# Shaping a nanobody against peptidoglycan-associated lipoprotein

The target is peptidoglycan-associated lipoprotein from Mesorhizobium japonicum.

Target sequence: CASKKTPNNAADLGLNGAGAATPGSAQDFTVNIGDRIFFDTDSSSIRADAQTTLARQAQWLNQYKQYAIVVEGHADERGTREYNLALGARRAAAARDFLVSKGVASSRLKTISYGKERPVAVCDDISCWSQNRRAVTTLSGAGS

Starting nanobody, numbered sequentially rather than by an antibody scheme: QVQLVESGGGVVQPGRSLRLSCAASGFESGLIVEGWYRQAPGKQRELVARIFIYGGVTNYADSVKGRFTISRDNSKNTMYLQMNSLKPEDTAVYYCAAVSRGRGGELSLHWGQGTQVTVSS

Folding the sequences together gives this model.
């Protein structure tokens, strides 16, 4: 039948309706705001799309101040372990500094680098690598 | 690129159990939520259960509450549906589904190929 058509709206599994995440929950953060930003190869610069996401994160975090925050930095598997650990640290610091610039109290924020040790996708091609070049804003006490 | 691969379907007698698996791979960005749909002959596809990747919150259709349990092994990127006390009305093709967030922030729905579950004497 024809009438249901928001073809670009792929947020099923109940995310478009009454089953959507409760405001202020970890699911709200991941579904409605987005918990991660992505980087270009060998870069820790915050891209324009990432700036938009981090600004939304900051607004949400300023509304829901019960959460302590850990920003995780990650790299793809190319390069040495030591190089990727440093790159992850720079990515986490860049994301953290952006959140502070938008009013998130620095006392709520910690950073950690996982380098290439925590890949998101288990495959060995460019699509998986782009997913691994990221900083992830995690919520302490949220129950993940 | 993106793949969801179901397994574990089959033919069983009423009252018995099956465990479905869905292995996920190739996602450009992180998964947000995964779930199982089913579609019986002549019927529309219906959501059976879902699990949020972070936080682990689960939800179930009323028709399966207490009998089915959804779970996920994040280290293997695999979701499971334990189906106990199966009834003939559970007969359907079961589909794994997932929602991921792309780099532009858009949510995308992905489907597996489906696995047949038949409950009959």
């Amino acid at each position: 039948c024809a009438s249901k058509k928001t073809p670009n709206n792929a947020a099923d599994l109940g995310l478009n309706g009454a089953g959507a995440a409760t405001p202020g929950s970890a699911q709200d953060f991941t579904v409605n705001i987005g918990d991660r930003i992505f980087f270009d190869t060998d870069s820790s610069s915050i891209r324009a799309d990432a700036q938009t996401t981090l600004a939304r994160q900051a607004q949400w975090l300023n509304q829901y101040k019960q959460y302590a925050i850990v920003v995780e930095g990650h790299a793809d598997e190319r390069g040495t372990r030591e190089y990727n650990l440093a790159l992850g640290a720079r990515r986490a610091a860049a994301a953290r500094d952006f959140l502070v610039s938008k009013g998130v109290a620095s006392s709520r924020l910690k950073t950690i680098s996982y380098g290439k040790e925590r890949p998101v996708a288990v495959c060995d091609d460019i699509s998986c690598w782009s997913q691994n070049r990221r900083a992830v804003t995690t919520l302490s006490g949220a129950g993940s | 690129q993106v793949q969801l691969v179901e397994s574990g379907g089959g033919v069983v007698q009423p009252g018995r159990s099956l465990r479905l698996s869905c292995a996920a791979s190739g996602f450009e960005s992180g998964l947000i939520v995964e779930g199982w749909y089913r579609q019986a002959p002549g019927k529309q596809r219906e959501l059976v259960a879902r699990i949020f990747i972070y936080g682990g919150v689960t939800n179930y259709a009323d028709s399966v509450k207490g009998r089915f349990t959804i779970s996920r092994d994040n280290s293997k990127n695999t979701m499971y549906l334990q189906m106990n006390s199966l009834k003939p009305e559970d007969t359907a093709v079961y589909y794994c589904a997932a929602v991921s967030r792309g780099r532009g922030g858009e949510l995308s729905l992905h489907w597996g190929q489906g696995t047949q579950v038949t409950v009959s004497s």

All structures here, and all verdicts on whether binding rises, falls or holds, are computed rather than measured.

## The CDR2 edge and its neighbours

Does G55S leave the target bound more firmly than the starting design does?

Result: No, far less firmly, by prediction. Gly55 in CDR2 only grazes target Gln27, and with serine the binder finds no reliable placement. So faint a contact does not explain the loss. The starting design remains the parent, the best so far, on which each variant is built.

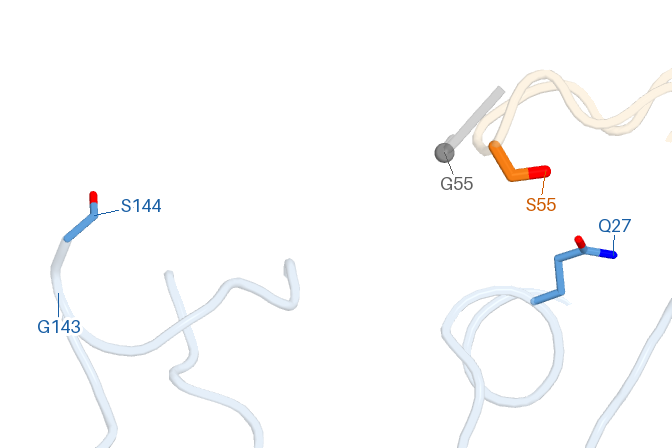
G55S near target Gln27, with the old side chain gray, the new one orange and target residues blue. Only one of the repeated predictions is pictured each time, with dashes for its possible hydrogen bonds; a bond that most other predictions lack is treated as absent in the text.

Would the binder bind better or worse after F27H+E34V+F52Q+R101S?

Result: Neither; predicted binding is similar, and the parent stays. The binder sits differently, with no lasting contact from His27 or Val34. Phe52 lay against target Leu15, Gln27 and Val31, whereas Gln52 hardly reaches the surface. Ser101 brushes target Phe38, giving up arginine's hydrogen bonds to the target backbone at Thr30 and Val31. What offsets these losses is unclear.

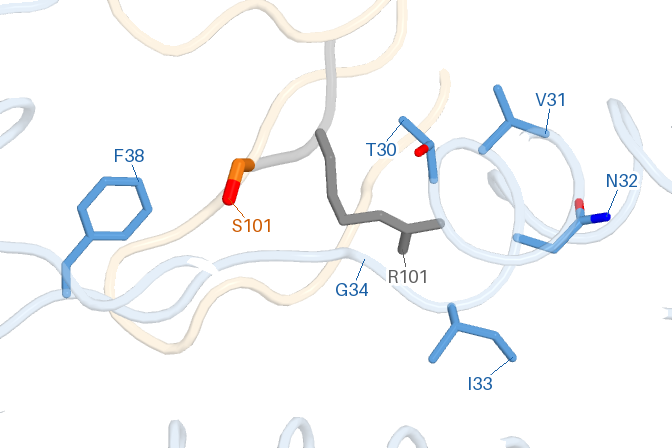
R101S beside target Thr30 through Gly34 and Phe38.

Which way does binding move with E28I+Y54N+G55E?

Result: Upward; predicted binding improves, and this variant becomes the parent. Ile28 keeps the backbone hydrogen bond to target Gln131 and adds nonpolar contact with target Val120 and Ala121. Asn54 loses tyrosine's bonds to target Gln27 and Arg36, but Glu55 rests against target Ala26 and Gln27 and bonds to Thr30. The binder shifts, bringing its Gly26 and Ser29 onto target Gln131. No single change can take the credit.

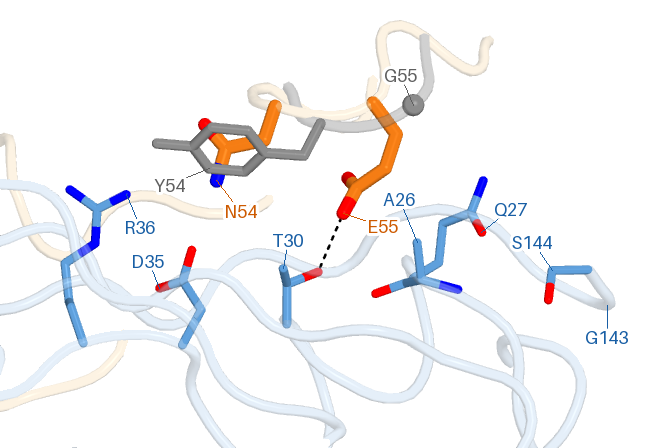
Y54N+G55E among target Ala26, Gln27, Thr30, Asp35 and Arg36.

Does S29Y+R50H+E55L+R101N hold the target more firmly than this new parent?

Result: No, about as firmly in the prediction, so the parent stands. In a different pose, Tyr29 and Asn101 meet target Phe38, His50 meets target Leu15, and Leu55 has no stable partner. The hydrogen bonds from these positions disappear, and the new packing may compensate.

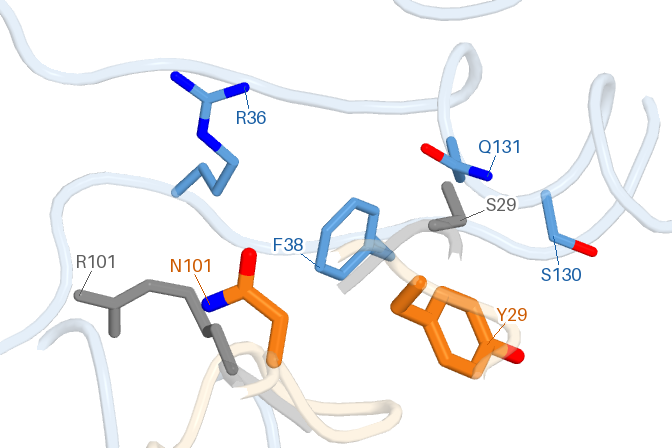
S29Y+R101N near target Phe38, Ser130 and Gln131, with the old binder overlaid on the new pose.

## The CDR3 arginines

Is binding better or worse after V33L+R101F+R103Y?

Result: Far worse, as computed, with no dependable pose. In the parent, Val33 nestles against target Leu13 and Leu15, Arg101 bonds to the backbone of target Val31, and Arg103 bonds to target Ser130. A larger residue at 33 might crowd the leucines, but this variant cannot separate the causes.

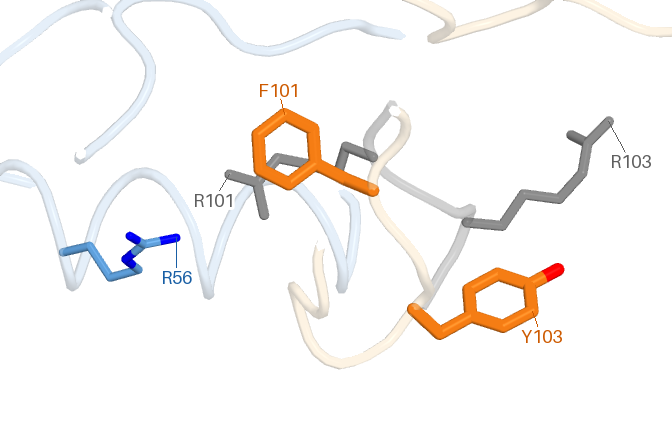
R101F+R103Y with target Arg56, the old binder overlaid on the new pose.

In which direction does E55S+R101I+R103S+L107S take binding?

Result: Steeply downward in the prediction, and no convincing complex forms. Removing the arginines should ease repulsion from target Arg47 and Arg56. Yet the changes also replace residues that bond to target Thr30, Val31 and Ser130 and touch Pro7. Charge relief seemingly cannot pay for all that.

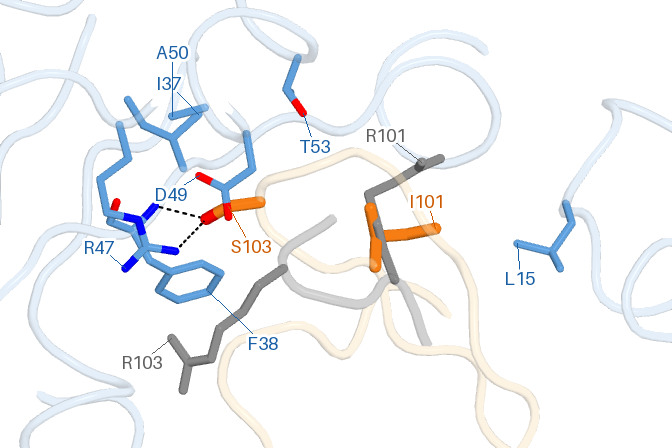
R103S+R101I with target Phe38, Arg47 and Asp49.

## Around target Leu13 and Leu15

Does F52M give a firmer hold than the parent?

Result: No, the modelled hold is probably weaker. Phe52 spans target Leu15, Gln27 and Val31, while methionine retains only Gln27. Binder Val99 also leaves target Leu13, although new contacts appear elsewhere. In this pose, a broad ring may fill the space better than a flexible chain.

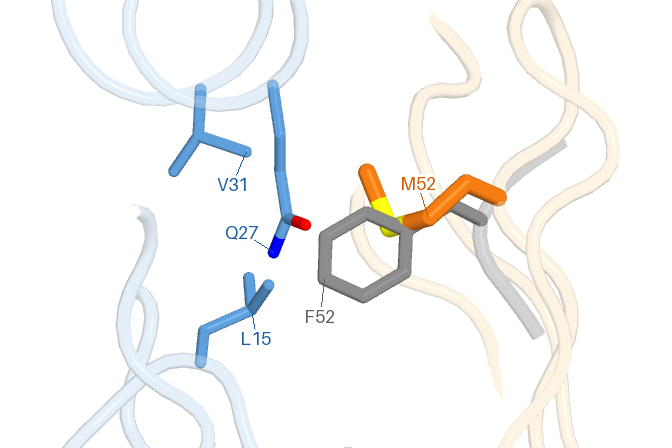
F52M beside target Leu15, Gln27 and Val31.

Would the binder fare better or worse with R50I?

Result: Probably worse, by prediction. Arg50 hydrogen-bonds to the target backbone at Leu13, Gly14 and Gly19. Isoleucine's side chain cannot do this and leans on target Leu15 instead, while binder Tyr37 loses target Asp12 and Leu13. Gains elsewhere, including a bond from binder Asn59 to target Gly17, appear insufficient.

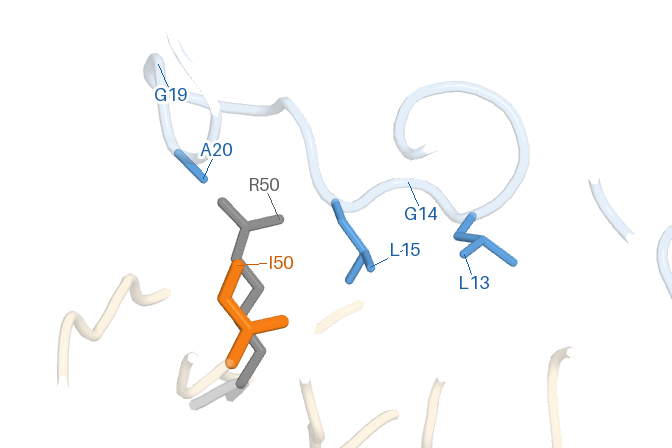
R50I beside target Leu13, Gly14, Leu15 and Gly19.

Which way does binding go with V33L+E55D+R101F+L107R?

Result: Sharply downward, as modelled, without a trustworthy pose. The replaced residues contacted target Leu13 and Leu15, the helix around Thr30, and Pro7. V33L and R101F have now appeared together in two large losses, so neither can be singled out.

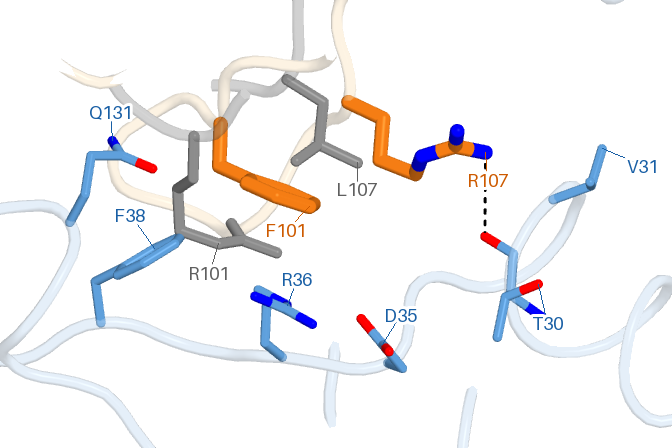
R101F+L107R near target Val31, Arg36 and Phe38, with the old binder overlaid on the new pose.

## CDR1 and target Gln131

Is the target held more firmly after G26T+V33F+R103D?

Result: No, less firmly, the prediction says. The pose shifts: Thr26 loses glycine's backbone bond to target Gln131, and binder Ile28 loses its own. Phe33 leaves the target leucines for Val31. Asp103 removes a repulsion and bonds through its backbone to target Arg47, so the disturbed CDR1 seems the likelier cause.

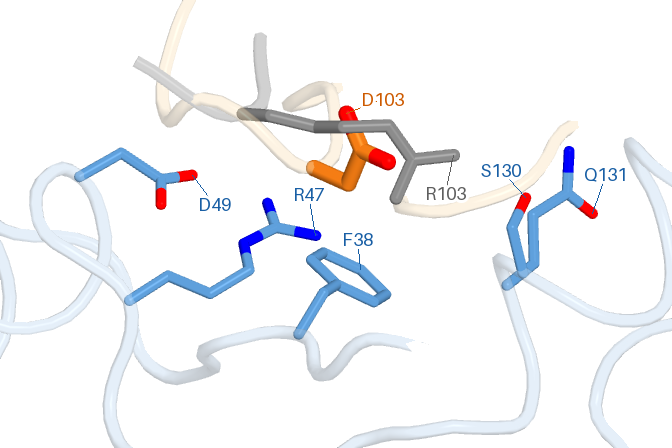
R103D among target Phe38, Arg47, Asp49 and Ser130.

Would the binder bind better or worse after I28H?

Result: Neither; binding is expected to be similar, and Ile28 stays. Histidine exchanges packing against target Val120 and Ala121 for a hydrogen bond to the Val120 backbone. CDR1 loses backbone bonds to target Gln131, but binder Ser29 gains a side-chain bond there. The trade appears even.

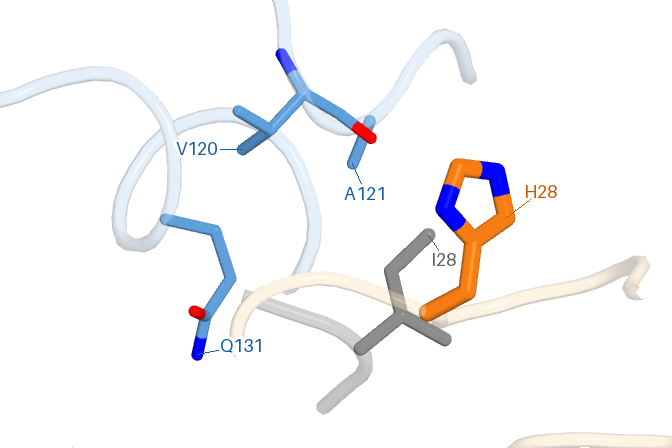
I28H beside target Val120, Ala121 and Gln131.

Where does binding head with S29A+E55S+V99L+R101F?

Result: Far downward, by computation, with no credible placement. The parent's Ser29 engages target Phe38 and Gln131, its Glu55 and Arg101 hold the helix around target Thr30, and its Val99 touches the target leucines. Disturbing these patches together may be too much.

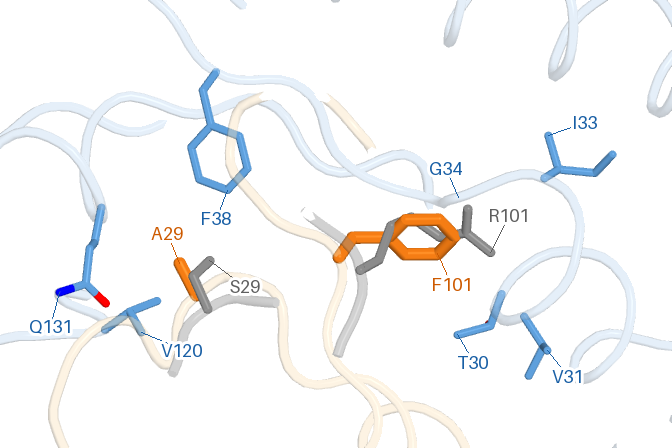
S29A+R101F with target Val31, Gly34, Phe38 and Gln131.

## The surface from target Val31 to Asp49

Does I32A+R101F+R103Y+L107R leave the target bound more firmly?

Result: Yes, more firmly in the prediction, and this becomes the parent. Phe101 lies across target Val31, Ile33 and Gly34. Where Arg103 faced a like charge, Tyr103 fits against target Phe38, Arg47 and Ser130, hydrogen-bonding to Arg47, Arg133 and the Phe39 backbone. Ala32 keeps contact with target Val31 but releases Thr30.

Position 107 leaves target Pro7, and its arginine supplies the bond to the Val31 backbone that Arg101 made. Both aromatic changes also appeared in a large loss alongside V33L, so their value apparently depends on their company.

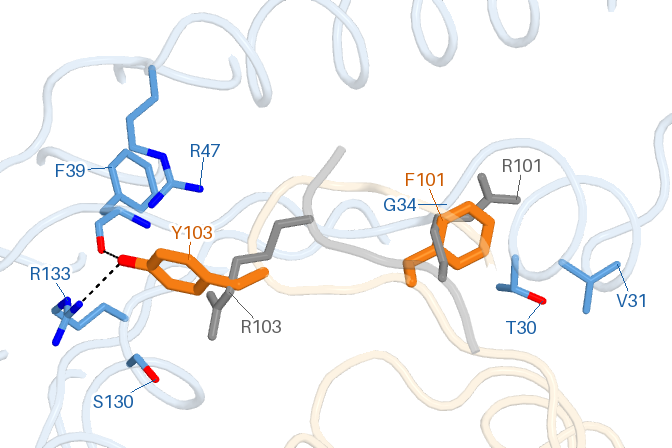
R103Y+R101F among target Val31, Gly34, Phe39, Arg47, Ser130 and Arg133.

Would binding be better or worse after G104S?

Result: Better, by prediction, and the change is carried forward. Gly104 only skims target Arg47 and Asp49, whereas serine settles against Asp49. This lone change earns the credit, plausibly by adding a small polar contact or steadying the loop.

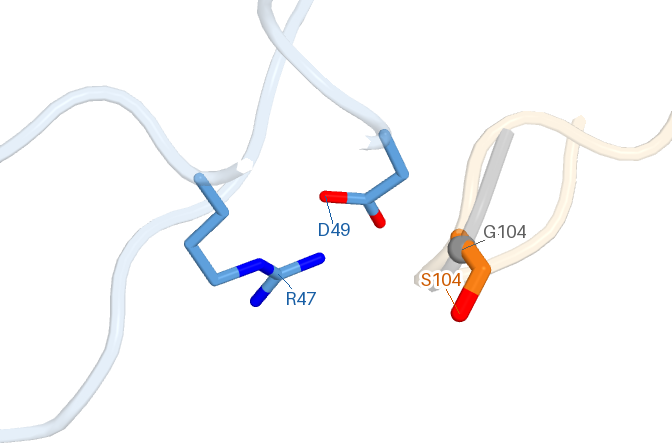
G104S beside target Arg47 and Asp49.

Which direction does binding take with S29Y+R50Q+E55Q+R107Y?

Result: Far downward in the prediction, with no secure pose. The parent's Ser29 tucks among target Phe38, Val120 and Gln131, where tyrosine may no longer fit. The variant also replaces Glu55 beside target Gln27 and the arginines that bond to the target backbone, so the cause stays open.

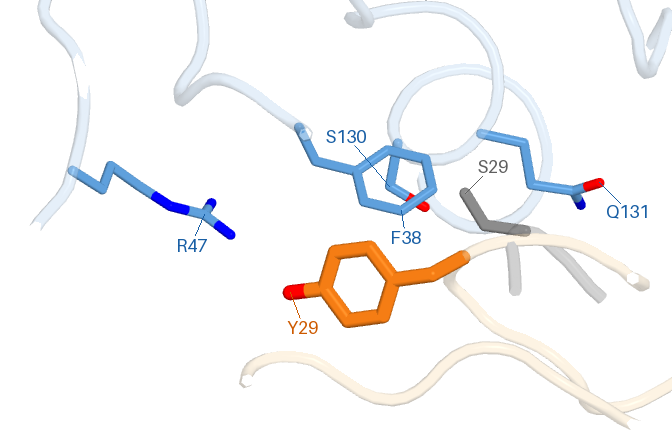
S29Y near target Phe38, Ser130 and Gln131, with the old binder overlaid on the new pose.

## The whole interface

The best design carries E28I+I32A+Y54N+G55E+R101F+R103Y+G104S+L107R and is predicted to bind far better than the start.

Its sequence: QVQLVESGGGVVQPGRSLRLSCAASGFISGLAVEGWYRQAPGKQRELVARIFINEGVTNYADSVKGRFTISRDNSKNTMYLQMNSLKPEDTAVYYCAAVSFGYSGERSLHWGQGTQVTVSS

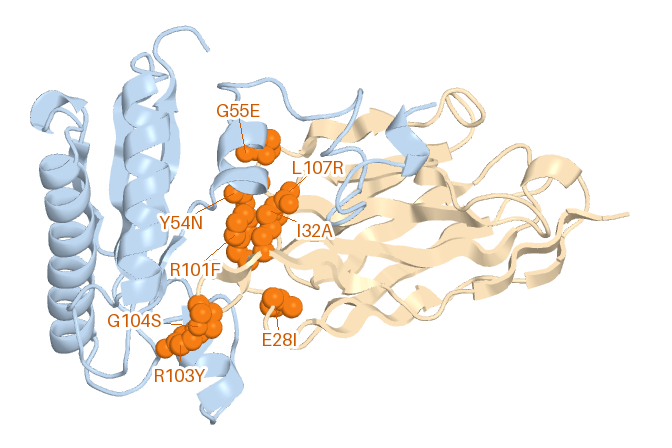
The final complex, with the target pale blue, the binder pale orange and changed side chains as orange spheres.

What does this target want? The predictions favor nonpolar cover for target Leu13, Leu15 and Val31, supplied by binder Val33, Tyr37, Leu47, Phe52, Val99 and Phe101. They favor hydrogen-bond donors for exposed target backbone, here Arg50 and Arg107, and a CDR1 that engages target Gln131, with isoleucine or histidine at 28. Binder Glu55 rests on the helix at target Ala26 and Gln27. Near target Arg47, Asp49 and Arg133, the favored pairing is a neutral, hydrogen-bonding aromatic at 103 and a small serine at 104.

The predictions discourage serine at 55 and, more tentatively, isoleucine at 50 or methionine at 52. Every variant that enlarges Val33 also loses predicted binding, although that change is never tested alone.